# Substitutions in a minibinder against a TolC family protein

The target was a TolC family protein from Gammaproteobacteria.

Target sequence: ESSHRSVVQTVRSSFNNVNASISSINAYKQAVISAQSSLDEMEAGYQVGTRTIVDVLDATTTLYNAKRQLSDARYTYLINQLNIKSALGTLNQNDL

Starting binder sequence: SVRDLIDEAQRLGLETLQAAKARNVPEGYRILGQMEAVIEETKAADRGEFPHTIARLQTFAAVLRGMLQDLEN

Predicted complex (target, then binder):
């Protein structure tokens, strides 16, 4: 039926979305690690006079944005997992 | 002087960042409030000589506020 095929498509899309969100989480985790290391380097350089306050500002902004992106990716992952559970529940009902 | 106010705002911004890294949110907000007040004083005293510097300080303060807000959650 059209309703059953729609649920199957939703389940397939949900699995693909979960995989994409896992990849995003891993990428943003690495971006946070790299941005934190860059900020530490810029702060050290600022203290010894080889870097400017602009360098510290830019590194701070990058770290903040990376942390926000990681948080968004984690939220998306949770939503995608809920969508799989909802779609699987609907699919089982349609099969009964 | 305007330059002295800019230097103070920069110092306060770095101190706010250190408080955020230490997860000392109340101290972070206290210092950030001082930074924001100095930025406003800088804007009032500046005669268009440092528009880019002031804009960068405002951006820095906004980022720091976001970091402190995230630590509260």
């Amino acid at each position: 039926e059209s309703s059953h095929r729609s649920v199957v498509q939703t389940v397939r899309s949900s699995f693909n979305n979960v995989n994409a969100s896992i990849s995003s989480i891993n990428a943003y985790k690495q971006a946070v690690i790299s941005a934190q290391s860059s900020l530490d380097e810029m702060e050290a350089g600022y203290q010894v006079g080889t870097r400017t306050i602009v360098d510290v500002l830019d590194a701070t902004t990058t770290l903040y944005n990376a942390k926000r992106q990681l948080s968004d990716a984690r939220y998306t992952y949770l939503i995608n997992q809920l969508n799989i559970k909802s779609a699987l529940g609907t699919l089982n009902q349609n099969d009964l | 002087s305007v330059r002295d106010l800019i230097d103070e705002a920069q110092r306060l911004g770095l101190e706010t960042l250190q408080a955020a890294k230490a997860r000392n949110v109340p101290e972070g907000y206290r210092i950030l409030g001082q930074m924001e007040a100095v930025i406003e004083e800088t804007k009032a005293a500046d005669r268009g000589e440092f528009p880019h510097t002031i804009a960068r300080l405002q951006t820095f303060a906004a980022v720091l506020r976001g970091m402190l807000q995230d630590l509260e959650n």

All structures and binding effects described here were computed rather than measured.

## Leucine 14 to methionine, arginine 56 to tryptophan

The binder bearing leucine 14 to methionine and arginine 56 to tryptophan was predicted to stick to the target worse than the starting design. Leu14, on the binder's first helix, had rested against target Tyr46, Ile53 and Val56. Arg56, on the third, had touched target Val54 and formed a salt bridge with Asp58. The mutant could not be placed reliably, so its contacts offered no explanation. The starting sequence remained the working design.

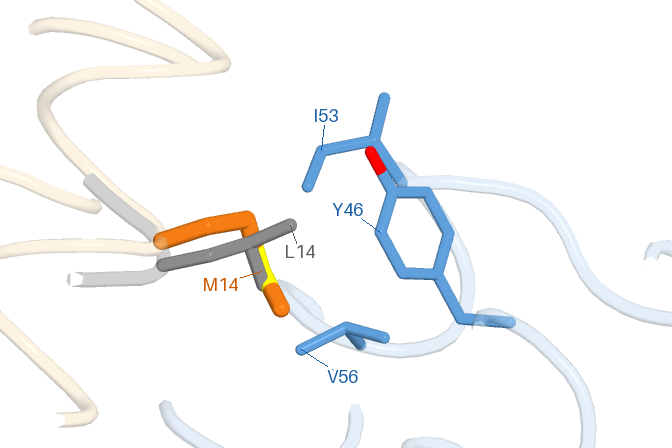
Leucine 14 to methionine beside target Tyr46, Ile53 and Val56, with the old side chain gray, the new one orange and target residues blue. Dashes in these pictures mark polar contacts in a single prediction; the discussion ignores those that don't recur across predictions.

## Glutamine 10, tyrosine 29 and alanine 55 to arginine

Changing glutamine 10, tyrosine 29 and alanine 55 to arginine was predicted to be highly beneficial for binding. Position 10, on the first helix, shifted from target Ile53 to Val54, while positions 29 and 55 had no steady contact before or after. Binder Phe60 gained packing against target Asp58. Meanwhile, Leu14 lost target Val56, and target Glu43 lost its hydrogen bond from Gln18 and its packing with Lys21. These scattered changes suggested that the binder had settled differently, although no single substitution could be credited. This mutant became the working design.

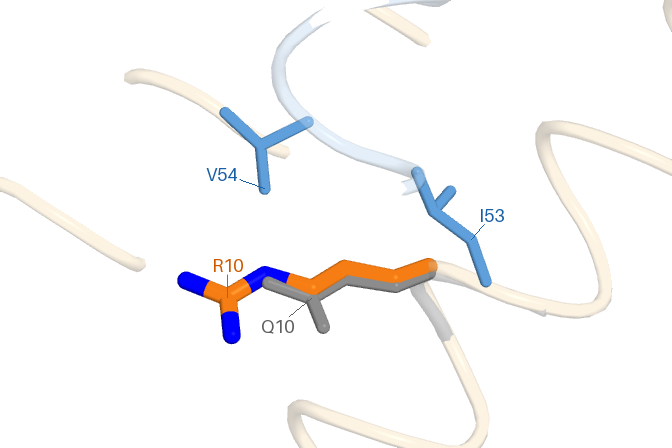
Glutamine 10 to arginine near target Ile53 and Val54, with the old binder laid onto the new pose.

## Arginine 11 to tryptophan, glycine 66 to methionine

Arginine 11 to tryptophan was examined with glycine 66 to methionine. Predicted binding was greatly diminished. Arg11 had grazed target Ile53, and tryptophan only brushed that residue and Tyr46. On the third helix, Met66 packed against target Tyr64, which glycine had scarcely reached. The added contact did not explain the loss, and the pair was discarded.

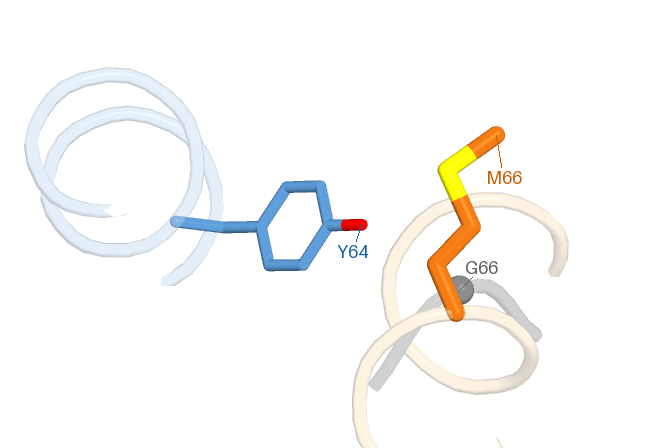
Glycine 66 to methionine beside target Tyr64.

## Aspartate 4 to glutamate, phenylalanine 60 to tyrosine

With aspartate 4 to glutamate and phenylalanine 60 to tyrosine, the binder was predicted to hold the target better than the working design did. Neither residue at position 4 had a steady target partner. On the third helix, Tyr60 preserved the ring's packing against target Leu57 and Asp58 and added a hydrogen bond to Asp58. A tyrosine hydroxyl is a good donor to a carboxylate, making this the plausible source of the gain, though it was not tested alone. Both substitutions were carried forward.

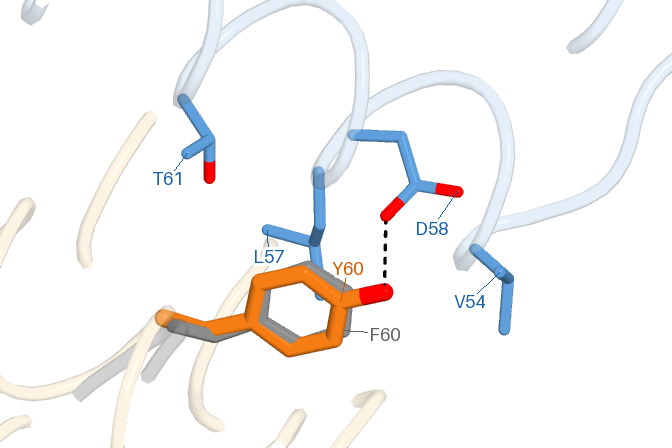
Phenylalanine 60 to tyrosine among target Val54, Leu57, Asp58 and Thr61.

## Arginine 10 to leucine, leucine 14 to methionine

Arginine 10 to leucine with leucine 14 to methionine was computed to be roughly neutral for binding. Leu10 reached target Ile53 as well as Val54, and Met14 added target Val56 to Tyr46 and Ile53. However, binder Leu17 lost its contact with target Thr60, so wider hydrophobic packing on one part of the first helix may have been offset farther along. The working design was unchanged.

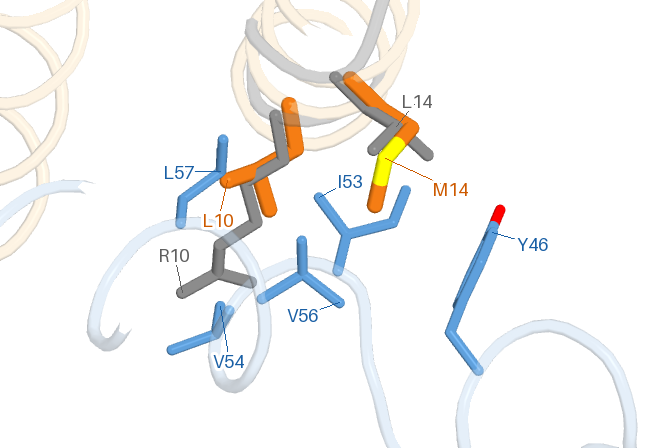
Leucine 14 to methionine and arginine 10 to leucine against target Tyr46, Ile53, Val54, Val56 and Leu57.

## Tyrosine 60 to glutamate, methionine 67 to tryptophan

This mutant combined tyrosine 60 to glutamate with methionine 67 to tryptophan. Modelled binding fell sharply, and no dependable bound arrangement emerged. Glutamate removed the ring that had covered target Leu57 and would have put a negative charge near Asp58. Tryptophan may also have been too bulky where flexible Met67 had fitted against target Thr60 and Tyr64. Either could have been responsible, and neither was kept.

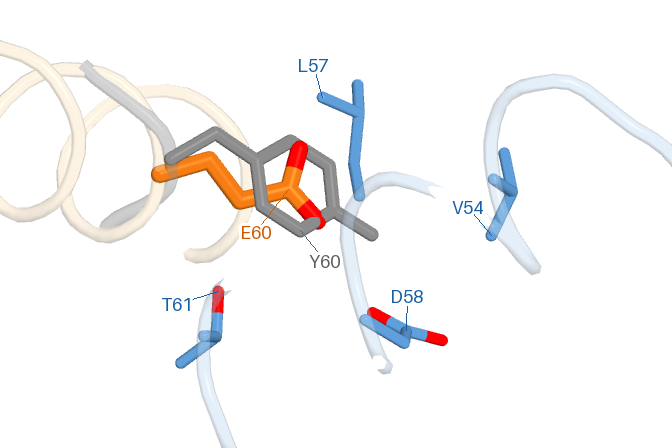
Tyrosine 60 to glutamate near target Val54, Leu57, Asp58 and Thr61, with the mutant laid onto the earlier pose.

## Glycine 13 to tryptophan, threonine 59 to tyrosine

The binder carrying glycine 13 to tryptophan and threonine 59 to tyrosine was expected to stick far worse than the working design. Gly13 had lightly touched target Leu57, as Thr59 had target Thr61. The mutant's placement was uncertain, but a light contact need not mean spare room, and large rings may have held the helices off the target. The pair was dropped.

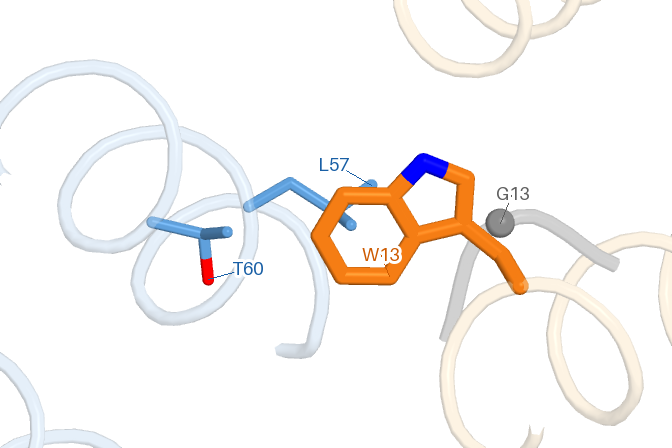
Glycine 13 to tryptophan beside target Leu57 and Thr60.

## Arginine 11 and glycine 66 to glutamate, aspartate 70 to leucine

Changing arginine 11 and glycine 66 to glutamate, together with aspartate 70 to leucine, was predicted to be detrimental to binding. Position 11 still only grazed target Ile53, while Glu66 gained packing against target Tyr64. Leu70 lost the faint contacts that aspartate had made with target Tyr64 and Arg68. Removing a negative charge near that arginine may have contributed, as may adding a side chain at position 66. The working design was retained.

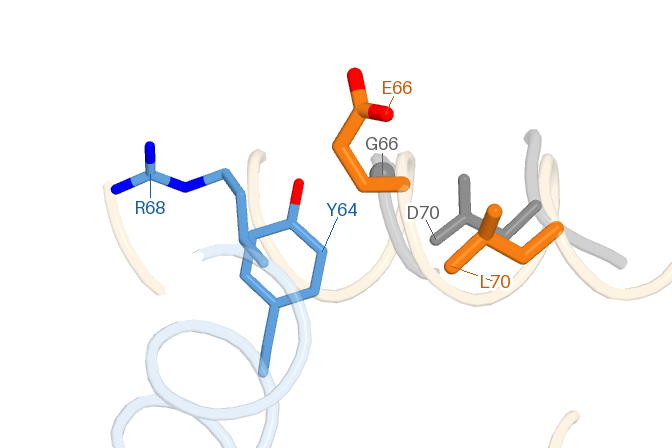
Glycine 66 to glutamate and aspartate 70 to leucine near target Tyr64 and Arg68.

## Arginines 10 and 56 to lysine, glutamine 69 to glutamate

Arginines 10 and 56 were changed to lysine, and glutamine 69 to glutamate. Predicted binding was essentially unaffected. Lys10 kept the contact with target Val54 and added Ile53, Lys56 maintained the salt bridge to target Asp58, and position 69 remained without a steady partner. Lysine, like arginine, carries a positive charge on a hydrocarbon stem, which probably let it serve similarly. The substitutions were not adopted.

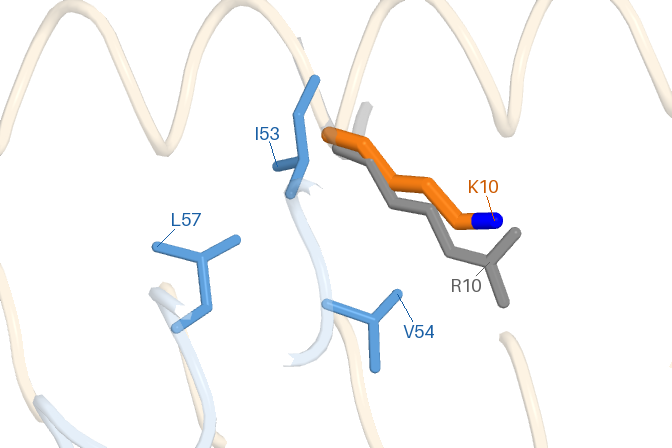
Arginine 10 to lysine beside target Ile53, Val54 and Leu57.

## Arginine 10 to isoleucine, glycine 66 to tryptophan

The binder bearing arginine 10 to isoleucine and glycine 66 to tryptophan was predicted to bind much more weakly than the working design. Ile10 added target Ile53 to Val54, and Trp66 leaned on target Arg68, whereas glycine had just reached Tyr64. Binder Leu17 and Met67, however, both lost contact with target Thr60. The bulky indole may have levered the helices away, trading central packing for a peripheral contact. This mutant was set aside.

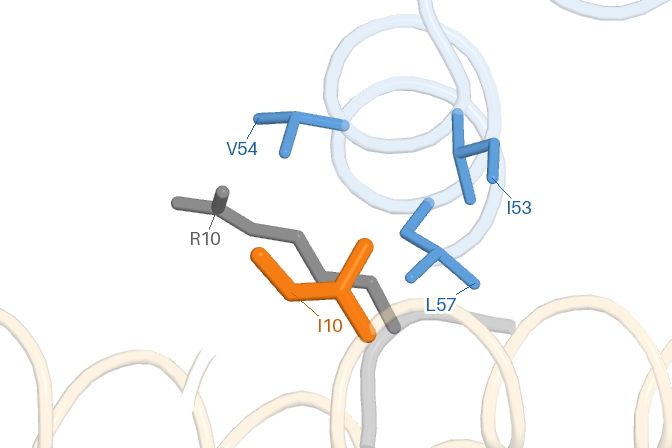
Arginine 10 to isoleucine beside target Ile53, Val54 and Leu57.

## Arginine 10 to valine, leucine 14 to tryptophan, valine 63 to histidine

Together, arginine 10 to valine, leucine 14 to tryptophan and valine 63 to histidine were computed to be strongly detrimental to binding. Arg10 had lain against target Val54, Leu14 against target Tyr46 and Ile53, and Val63 against target Thr61 and Tyr64. No trustworthy complex was obtained, but rings may have overfilled the sites of the two compact aliphatic residues. None of the three was kept.

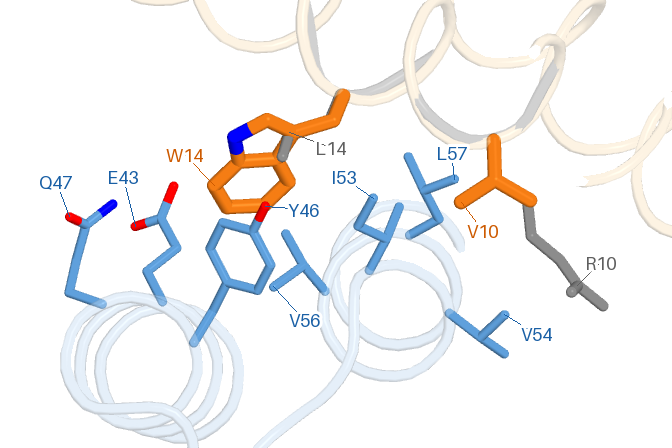
Leucine 14 to tryptophan and arginine 10 to valine near target Tyr46, Ile53, Val54 and Val56, with the mutant laid onto the earlier pose.

## Arginine 10 to methionine, glycine 13 to leucine, glycine 66 to tyrosine

Arginine 10 to methionine, glycine 13 to leucine and glycine 66 to tyrosine were examined together. Expected binding dropped steeply, and the binder's position became uncertain. Methionine could in principle have replaced arginine's packing against target Val54. Crowding seemed likelier where the glycines had skimmed target Leu57 and Tyr64, though the effects could not be separated. The working design stood.

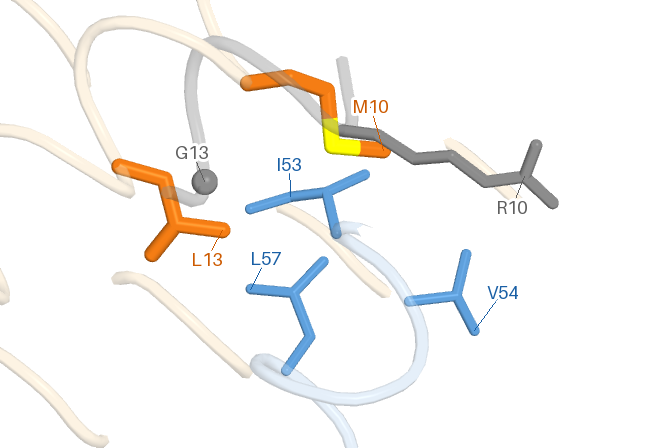
Arginine 10 to methionine and glycine 13 to leucine near target Ile53, Val54 and Leu57.

## Arginine 56 to valine, tyrosine 60 to isoleucine

With arginine 56 to valine and tyrosine 60 to isoleucine, the binder was predicted to stick far worse than the working design. Val56 made no lasting contact, and Ile60 packed only against target Leu57. Target Asp58 thus lost its salt bridge, its hydrogen bond and its packing with the ring. Short nonpolar side chains cannot satisfy a carboxylate, which plausibly contributed to the loss. The pair was rejected.

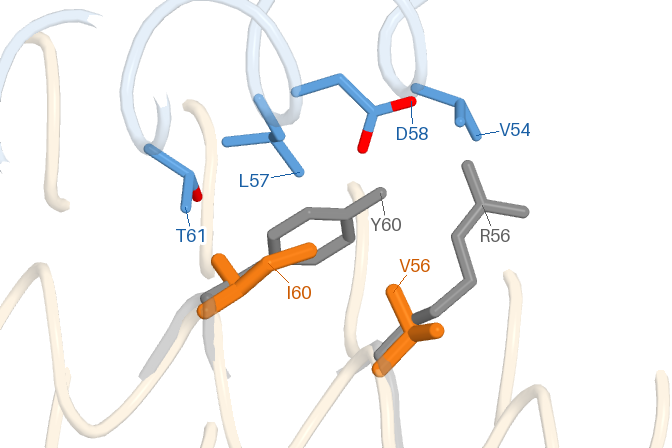
Tyrosine 60 to isoleucine and arginine 56 to valine among target Val54, Leu57, Asp58 and Thr61.

## Lysine 21 to histidine, methionine 67 to valine

Lysine 21 to histidine with methionine 67 to valine was modelled as about neutral for binding. On the first helix, His21 still packed against target Glu43, with a hydrogen bond replacing the salt bridge. The shorter Val67 kept target Tyr64 but no longer reached Thr60. Each apparently preserved enough of its predecessor's role, but neither entered the working design.

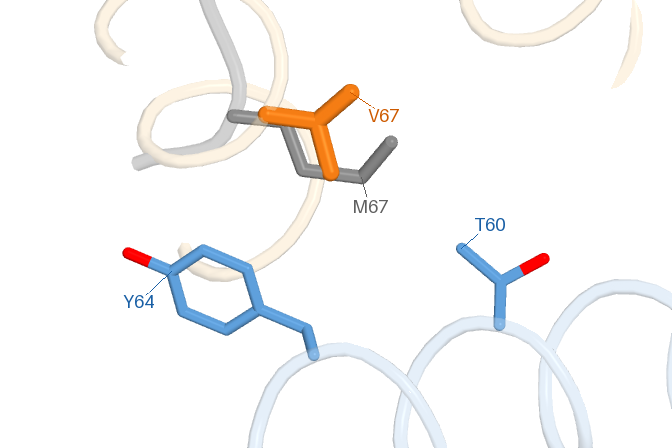
Methionine 67 to valine beside target Thr60 and Tyr64.

## Arginine 11 to alanine, arginine 56 to aspartate

Arginine 11 to alanine was paired with arginine 56 to aspartate. Computed binding was little changed. Ala11 brushed target Ile53 as arginine had, while Asp56 gave up the salt bridge to target Asp58 and found no steady replacement. Tolerance of this charge reversal suggested that the bridge was dispensable, and that replacing Tyr60 had mattered more in the mutant with Val56 and Ile60. The working design stayed as it was.

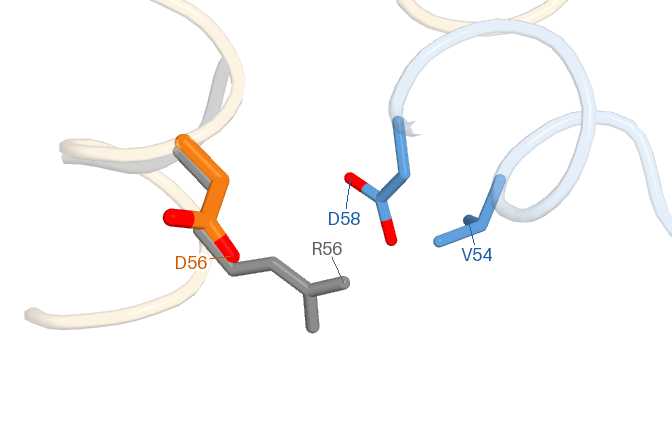
Arginine 56 to aspartate near target Val54 and Asp58.

## Arginine 56 to glycine, aspartate 70 to tryptophan

The binder bearing arginine 56 to glycine and aspartate 70 to tryptophan was predicted to hold the target far less well than the working design, and it could not be positioned with confidence. Losing the bridge to target Asp58 seemed an insufficient reason, since Asp56 had been tolerated. Glycine may instead have loosened the third helix, or tryptophan may have crowded target Tyr64 and Arg68, which Asp70 had only skimmed. Neither substitution was kept.

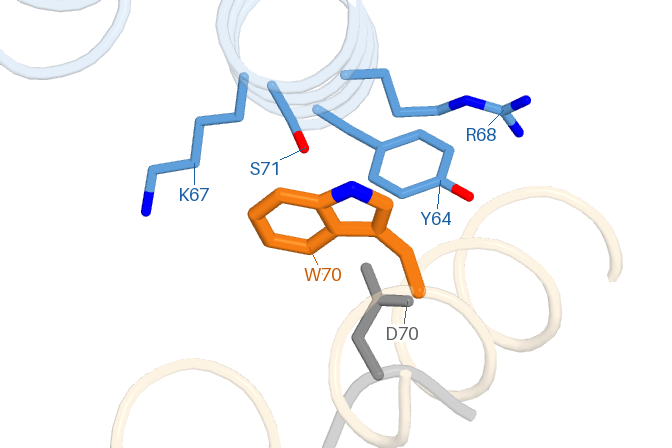
Aspartate 70 to tryptophan near target Tyr64, Lys67, Arg68 and Ser71.

## The final design and what the target favored

The best design overall carried aspartate 4 to glutamate, phenylalanine 60 to tyrosine, and glutamine 10, tyrosine 29 and alanine 55 to arginine. It was predicted to bind far better than the starting design, and its interface was modelled with confidence.

Final binder sequence: SVRELIDEARRLGLETLQAAKARNVPEGRRILGQMEAVIEETKAADRGEFPHTIRRLQTYAAVLRGMLQDLEN

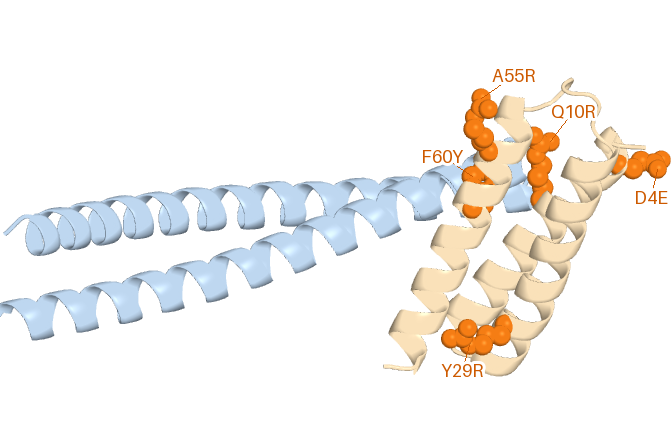
The final complex, with the target pale blue, the binder pale orange and side chains that differ from the start as orange spheres.

The predictions favored two binder helices laid across a largely hydrophobic target surface. Medium-sized nonpolar side chains supplied much of the packing: Leu14 against target Tyr46 and Ile53, Leu17 against target Thr60, Val63 against target Thr61 and Tyr64, and Met67 against target Thr60 and Tyr64. Methionine at position 14 and valine at 67 were each tolerated in one combination.

At binder position 60, the predictions favored tyrosine, which both covered target Leu57 and hydrogen-bonded to Asp58. Position 21 accepted lysine or histidine as a polar partner for target Glu43, and position 10 accepted arginine, lysine or leucine against target Val54. The salt bridge from position 56 appeared optional.

The predictions disfavored mutants that replaced Gly13 or Gly66, removed the ring at position 60, made Asp70 hydrophobic, or put rings at positions 14, 59, 63 or 67. Because each of these substitutions came with others, the individual cautions remained inferences. Together they pointed toward preserving a close fit and satisfying the target's polar groups rather than adding bulk.